The surface this binder covers on Mini-ribonuclease 3, from Cyanophyceae, is mostly helical. It offers a nonpolar patch of leucine, valine and proline side chains, bordered by glutamates, arginines and a tyrosine.

The target's sequence: MFVPESDPLRGDRRLSPAAAKQLAPQALAYLGDALYEFHVRLRLLLPAQRSHQVHQSVVGAVRAERQAELLVSLLPLLTAEELEIVRRGRNAAGRVPRRLTGEYYQQATGLETLLGYLYLCDPQRLQALLQQLPVTEY

We start from this 67-residue minibinder: RRRLRRMLEFVQIFFKVADGDDDAAEEFEEYAKKLEKNATPKEKKMIKQYLELFREYLKERRRKRRR

Computed backbone of the complex, before any changes:
């Protein structure tokens, strides 16, 4: 059953970029965390790509490393404004458990912040970037 | 992969410069040259895209911080 008025990923519901930037980076990353997980789970539901390499390593450290890799691959596609959002998200990651602190976690949080930001102010851009992500390995 | 490890280090240096660490600026340029020298033609195209974005971003950020 469809959502009655709009699909959140369809993009008629927006904030301006300025309004989205006023949200705390942690709030944007909180949203981006759900968006990333939704995207991965949706990918697993597509029967044409049910790989033998199942997503069996969904622990925090492996996920953060994967997200850091994805961020690095996306960087050359980003605008300067998007890169600033990533930087803010990376810097917001300073309150993490010690055993997972490091460059992976900062990069992963930067990605999630970007995803949340784009969802709110440019969902067509979000969809385009998600299509560039190789989400099936590990 | 070893490629990914080097790119993560490069990105970290970039963000240090973006956050105002002027000592990292020289390190950034040296690391960029090393990446380009040892890259395949496909990798060189990719590295150029990173460098163009990073340098443009750092220029604009410096003007806003007023050094």
């Amino acid at each position: 059953m469809f959502v009655p008025e709009s699909d959140p990923l369809r993009g008629d519901r927006r904030l301006s970029p300025a309004a989205a930037k006023q949200l705390a980076p942690q709030a944007l990353a909180y949203l981006g965390d759900a968006l990333y997980e939704f995207h991965v789970r949706l990918r697993l539901l597509l029967p044409a790509q049910r790989s033998h390499q199942v997503h069996q390593s969904v622990v925090g450290a492996v996920r953060a490393e994967r997200q850091a890799e994805l961020l690095v691959s996306l960087l050359p596609l980003l605008t300067a404004e998007e890169l600033e959002i990533v930087r803010r998200g990376r810097n917001a990651a300073g309150r993490v458990p010690r055993r997972l602190t490091g460059e992976y976690y900062q990069q992963a949080t930067g990605l999630e912040t970007l995803l949340g930001y784009l969802y709110l102010c440019d969902p067509q851009r979000l969809q385009a970037l998600l299509q560039q992500l190789p989400v099936t390995e590990y | 992969r070893r490629r990914l490890r080097r790119m993560l280090e490069f990105v970290q240096i970039f963000f240090k410069v973006a956050d105002g660490d002027d000592d990292a600026a020289e390190e950034f340029e040296e690391y960029a040259k090393k990446l380009e020298k040892n890259a395949t033609p496909k990798e060189k195209k990719m590295i150029k895209q990173y460098l163009e974005l990073f340098r443009e971003y750092l220029k604009e950020r410096r003007r806003k911080r007023r050094r």

Every structure and every change in binding here is predicted, and none is measured. The binder meets the target with its first and third helices. Each design makes mutations in the best binder so far, which we call the template.

## Design 1: M7W and E56R

Met7, in the binder's first helix, only grazes the target's Val72, while Glu56, in the third, has no lasting contact. With both mutated, the modelled interface improves. Trp7 rests against Val72, which the binder's Leu8 and Tyr50 give up, and Arg56 finds no partner. The broad ring probably covers the valine better, though we cannot separate the two mutations. Both enter the template.

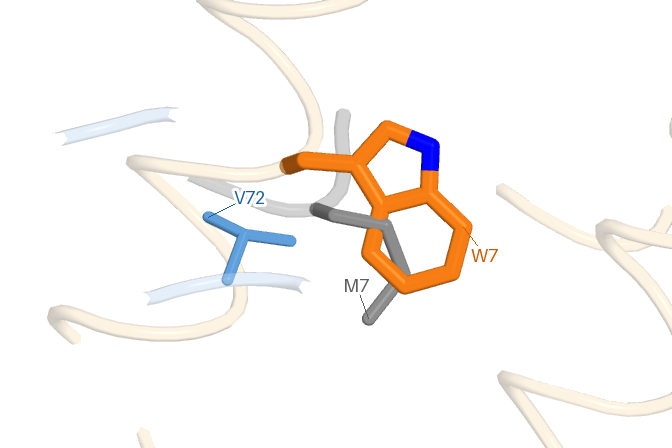
M7W beside the target's Val72, with the old side chain gray, the new one orange and the target blue. Only one of the repeated predictions is pictured each time, with dashes for its possible hydrogen bonds; the discussion ignores those that don't recur across predictions.

## Design 2: Q12M and R56E

The binder's Gln12 hydrogen-bonds to the target's Arg90; its Arg56 holds nothing steadily. This design is far less likely to bind, by the model. Met12 lies against the target's Glu103 and makes no bond to Arg90. Losing that polar link may be the cost, although the charge reversal at 56 could contribute.

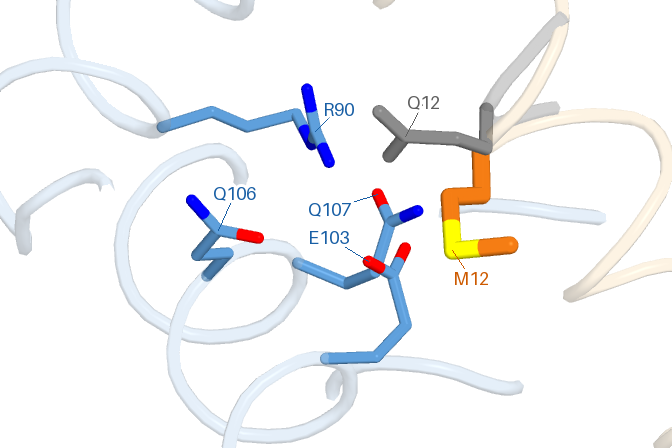
Q12M among the target's Arg90, Glu103, Gln106 and Gln107.

## Design 3: L8M and L53A

Now take two binder leucines: Leu8 touches the target's Ala68, Tyr104 and Gln107, and Leu53 its Leu75 and Leu83. The modelled interface holds about level, so the template stays. Met8 meets the target's Glu103 and Tyr104, and Ala53 its Pro76. New packing by the binder's Tyr50 and Tyr57 may offset what is lost.

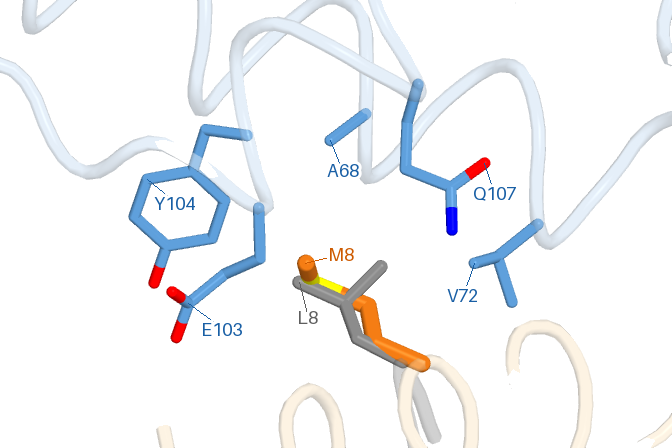
L8M with the target's Ala68, Glu103, Tyr104 and Gln107.

## Design 4: R5H and W7A

On the binder, Arg5 brushes the target's Glu103 and Trp7 covers its Val72. Here the modelled interface deteriorates sharply. Ala7 still reaches Val72 and His5 skims the target's Tyr104, but the binder's Leu4, Leu8 and Phe15 all lose packing. A methyl group is probably a poor substitute for the ring, and the lost positive charge may matter too.

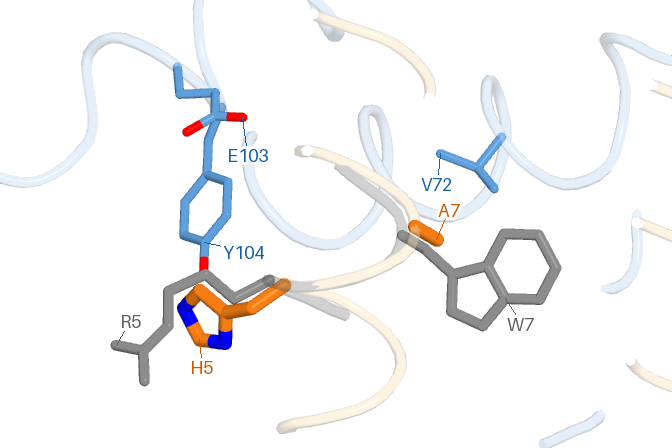
W7A and R5H near the target's Val72, Glu103 and Tyr104.

## Design 5: L4A and R56Q

The binder's Leu4 sits against the target's Glu65, Glu69 and Tyr104, while position 56 has no regular partner. By the model, binding becomes much less likely. Of those contacts Ala4 keeps only Glu69, and Gln56 adds none. Alanine seems too short to span this site, though the design also gives up an arginine.

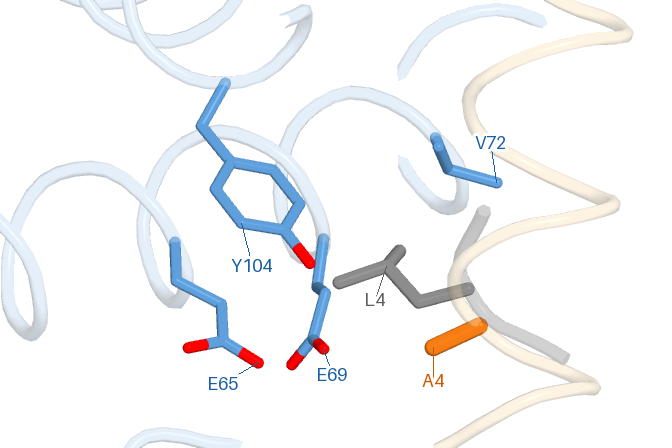
L4A facing the target's Glu65, Glu69 and Tyr104.

## Design 6: Y50R and R56F

The binder's Tyr50 hydrogen-bonds to the backbone of the target's Val72 and lies on its Leu75 and Pro76; Arg56 of the binder is unengaged. The pair leaves the design far less likely to bind, by the model. No reliable pose emerges, so we cannot read new contacts. Plausibly, a charged arginine suits this nonpolar patch poorly.

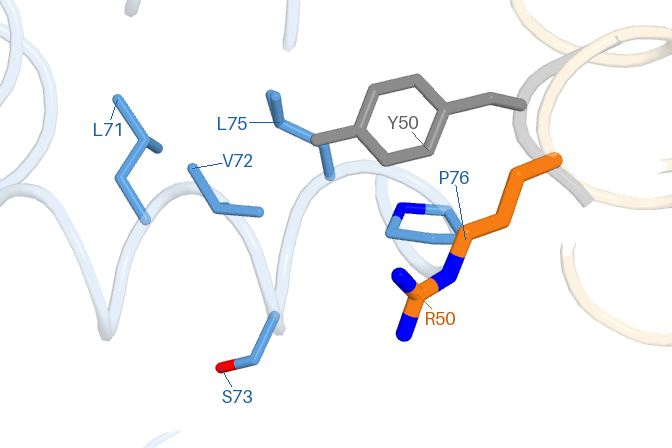
Y50R by the target's Val72, Leu75 and Pro76.

## Design 7: L8K and M46F

In the template, Leu8 nestles among the target's Ala68, Tyr104 and Gln107, and Met46 touches its Ser73. The modelled interface deteriorates badly, and the binder cannot be placed with confidence. Partly burying lysine's charge is a likely penalty, but the bulkier Phe46 may also interfere.

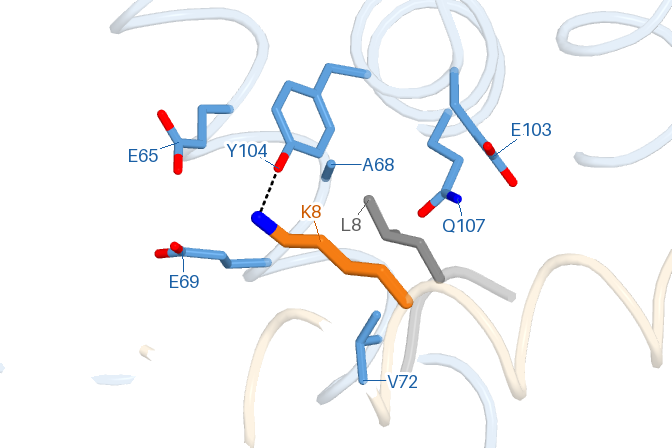
L8K amid the target's Ala68, Val72, Tyr104 and Gln107.

## Design 8: L8D and D19S

The same Leu8 changes alongside the binder's Asp19, which forms a salt bridge with the target's Arg87 and a hydrogen bond with its Asn91. The model rates binding far less likely and gives no trustworthy pose. Either mutation could be responsible: one puts charge at a packing position, and the other removes the charge that the salt bridge needs.

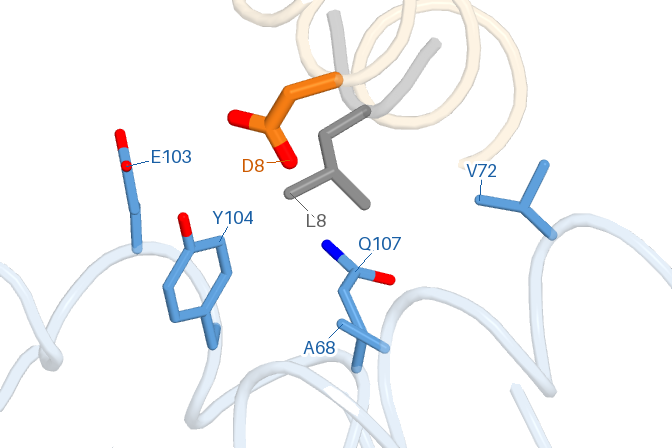
L8D laid onto the template's pose, near the target's Ala68, Tyr104 and Gln107.

## Design 9: L8V and Q12N

Two binder side chains get shorter: Leu8, against the target's Ala68, Tyr104 and Gln107, and Gln12, bonded to its Arg90. The result is more likely to bind, by the model. Val8 retains Tyr104 and Gln107, and Asn12 keeps the bond to Arg90. Perhaps similar chemistry on less flexible side chains costs less to hold in place. We carry both forward.

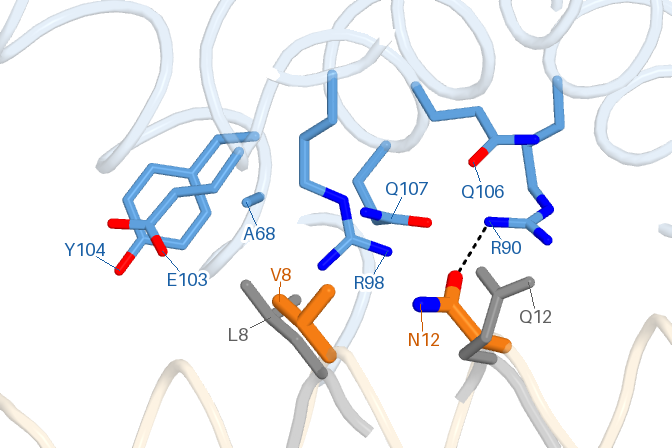
L8V and Q12N with the target's Ala68, Arg90, Tyr104 and Gln107.

## Design 10: V8G and Y50F

The template's Val8 contacts the target's Tyr104 and Gln107, while its Tyr50 bonds to the target's Val72 backbone and covers Leu75 and Pro76. We see a steep deterioration in the modelled interface, with no dependable pose. Glycine removes packing and tends to loosen helices, and phenylalanine lacks tyrosine's hydrogen-bonding hydroxyl. Either loss might be enough.

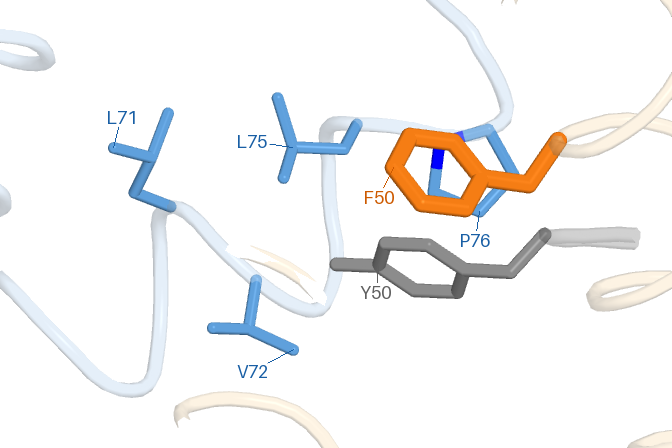
Y50F next to the target's Leu71, Val72, Leu75 and Pro76.

## Design 11: A18Y and E52R

The binder's Ala18 just reaches the target's Arg87, and its own Glu52 has no stable contact across the interface. Binding is about as likely as before, by the model. Tyr18 leans on Arg87 and hydrogen-bonds to the target's Glu84, while Arg52 stays free. The new bond may merely replace one with water. We keep the template.

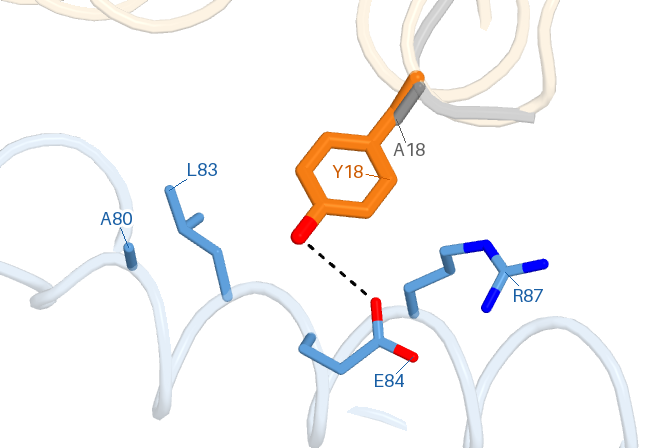
A18Y alongside the target's Glu84 and Arg87.

## Design 12: A18S and L53V

In the template, Ala18 skims the target's Arg87 and Leu53 rests on its Leu83. These mutations leave the modelled interface much as it was, and neither is kept. Ser18 remains marginal, and Val53 shifts to the target's Pro76. The binder's Asp19 loses its salt bridge, possibly balanced by added packing from its Phe14, Phe15 and Tyr57.

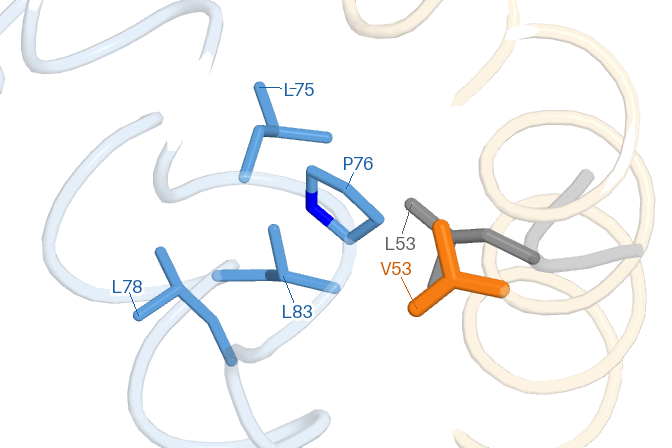
L53V among the target's Leu75, Pro76, Leu78 and Leu83.

## Design 13: W7F and V8L

The binder's Trp7 lies over the target's Val72, and neighboring Val8 against the target's Tyr104 and Gln107. The modelled interface deteriorates greatly. Phe7 and Leu8 keep those partners, and Leu8 also reaches Val72. However, the binder's Leu4 leaves Tyr104, and its Arg5 loses a salt bridge that the template makes with the target's Glu103. Since earlier templates accommodate Leu8, the smaller ring or the combination is the likelier cause.

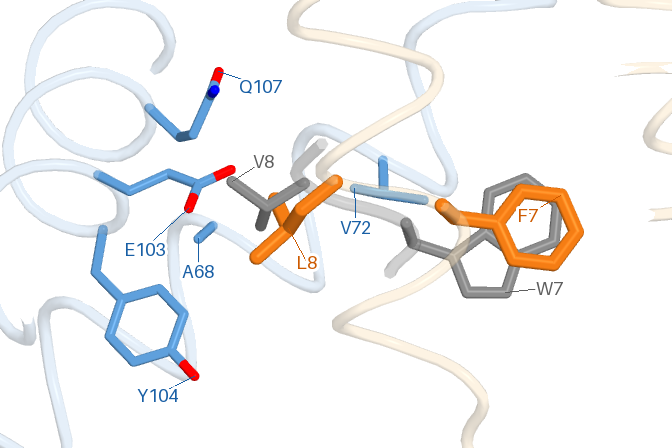
V8L and W7F against the target's Val72, Glu103, Tyr104 and Gln107.

## Design 14: V8A and L53Y

Here the binder shrinks at Val8, on the target's Tyr104 and Gln107, and grows at Leu53, on the target's Leu83. The model finds binding about equally likely. Ala8 still touches Tyr104 and makes a backbone hydrogen bond with Gln107. Tyr53 spreads across the target's Pro76, Leu78 and Leu83, bonding to the Leu78 backbone. Gains and losses may cancel, and the template stands.

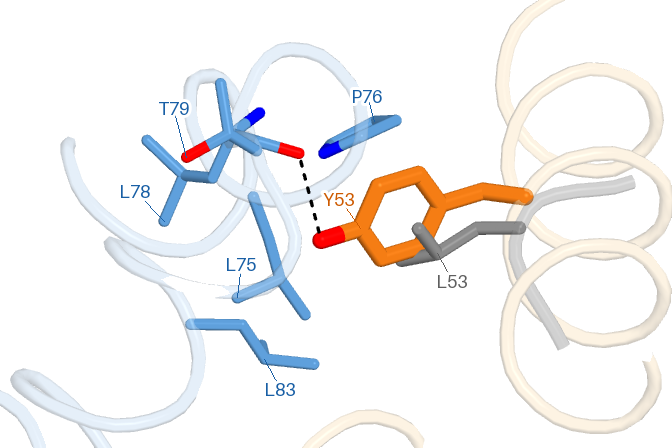
L53Y with the target's Pro76, Leu78 and Leu83.

## Design 15: R1Y and F15M

Arg1, at the binder's tip, hardly meets the target's Glu65, whereas the binder's Phe15 presses on the target's Leu75, Val86, Arg87 and Arg90. This design is less likely to bind, by the model. Tyr1 only brushes the target's Tyr104, and Met15 loses Val86 while keeping the rest. A flexible chain probably fills this site less well than a ring.

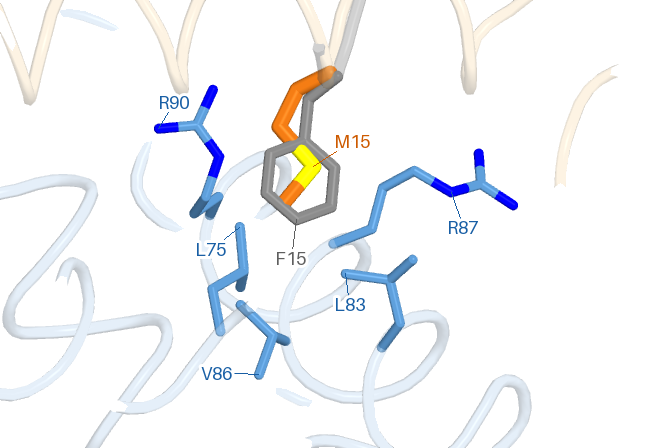
F15M surrounded by the target's Leu75, Val86, Arg87 and Arg90.

## Design 16: R2I and F10L

Neither Arg2, in the binder's opening loop, nor Phe10, in its first helix, touches the target consistently. The modelled interface improves, and both mutations are kept. Ile2 and Leu10 make no steady contact either. Elsewhere, the binder's Leu4 gains the target's Ala68, and its Leu53 trades the target's Leu83 for Pro76. The contacts do not explain the gain, which may be indirect.

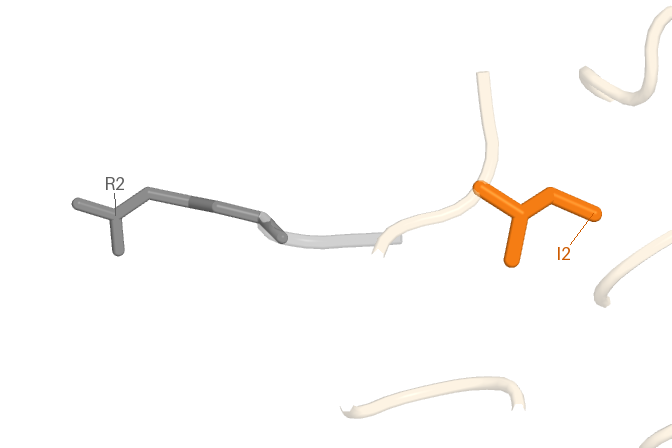
R2I with the old binder laid onto the new pose, and no target residue near enough to draw.

## What the predictions favor

Design 16 is the best overall and is far more likely to bind than the start, by the model. It carries R2I, M7W, L8V, F10L, Q12N and E56R.

Its sequence: RIRLRRWVELVNIFFKVADGDDDAAEEFEEYAKKLEKNATPKEKKMIKQYLELFRRYLKERRRKRRR

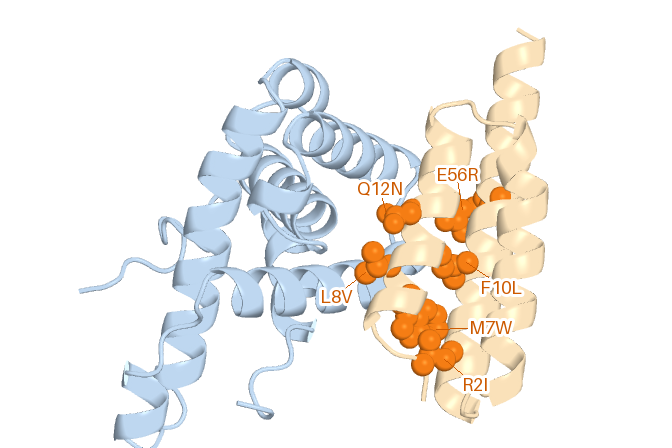
The whole final complex, with the target pale blue, the binder pale orange and the side chains that differ from the start as orange spheres.

So what does this target want? Our mutations come in pairs, so lessons about single positions are inferences. Along the binder's first helix, the predictions favor a nonpolar face: leucine at 4 against the target's Tyr104, tryptophan at 7 over its Val72, valine at 11 on its Leu75, and phenylalanines at 14 and 15 by its Leu83 and Val86. Position 8 suits a modest nonpolar side chain, with valine in the best design.

Around that face, they favor polar partners: the binder's Arg5 for the target's Glu103, Asn12 for its Arg90, and Asp19 for its Arg87 and Asn91. On the third helix, they favor a tyrosine at 50 that both packs and bonds to the target's backbone, and perhaps arginine at 56, which in the final model bonds to the backbone of the target's Leu78. Binder positions 18 and 53 tolerate variety.

The predictions argue against charge or glycine at 8, smaller side chains at 4, 7 and 15, a nonpolar residue at 12, and replacing the tyrosine at 50.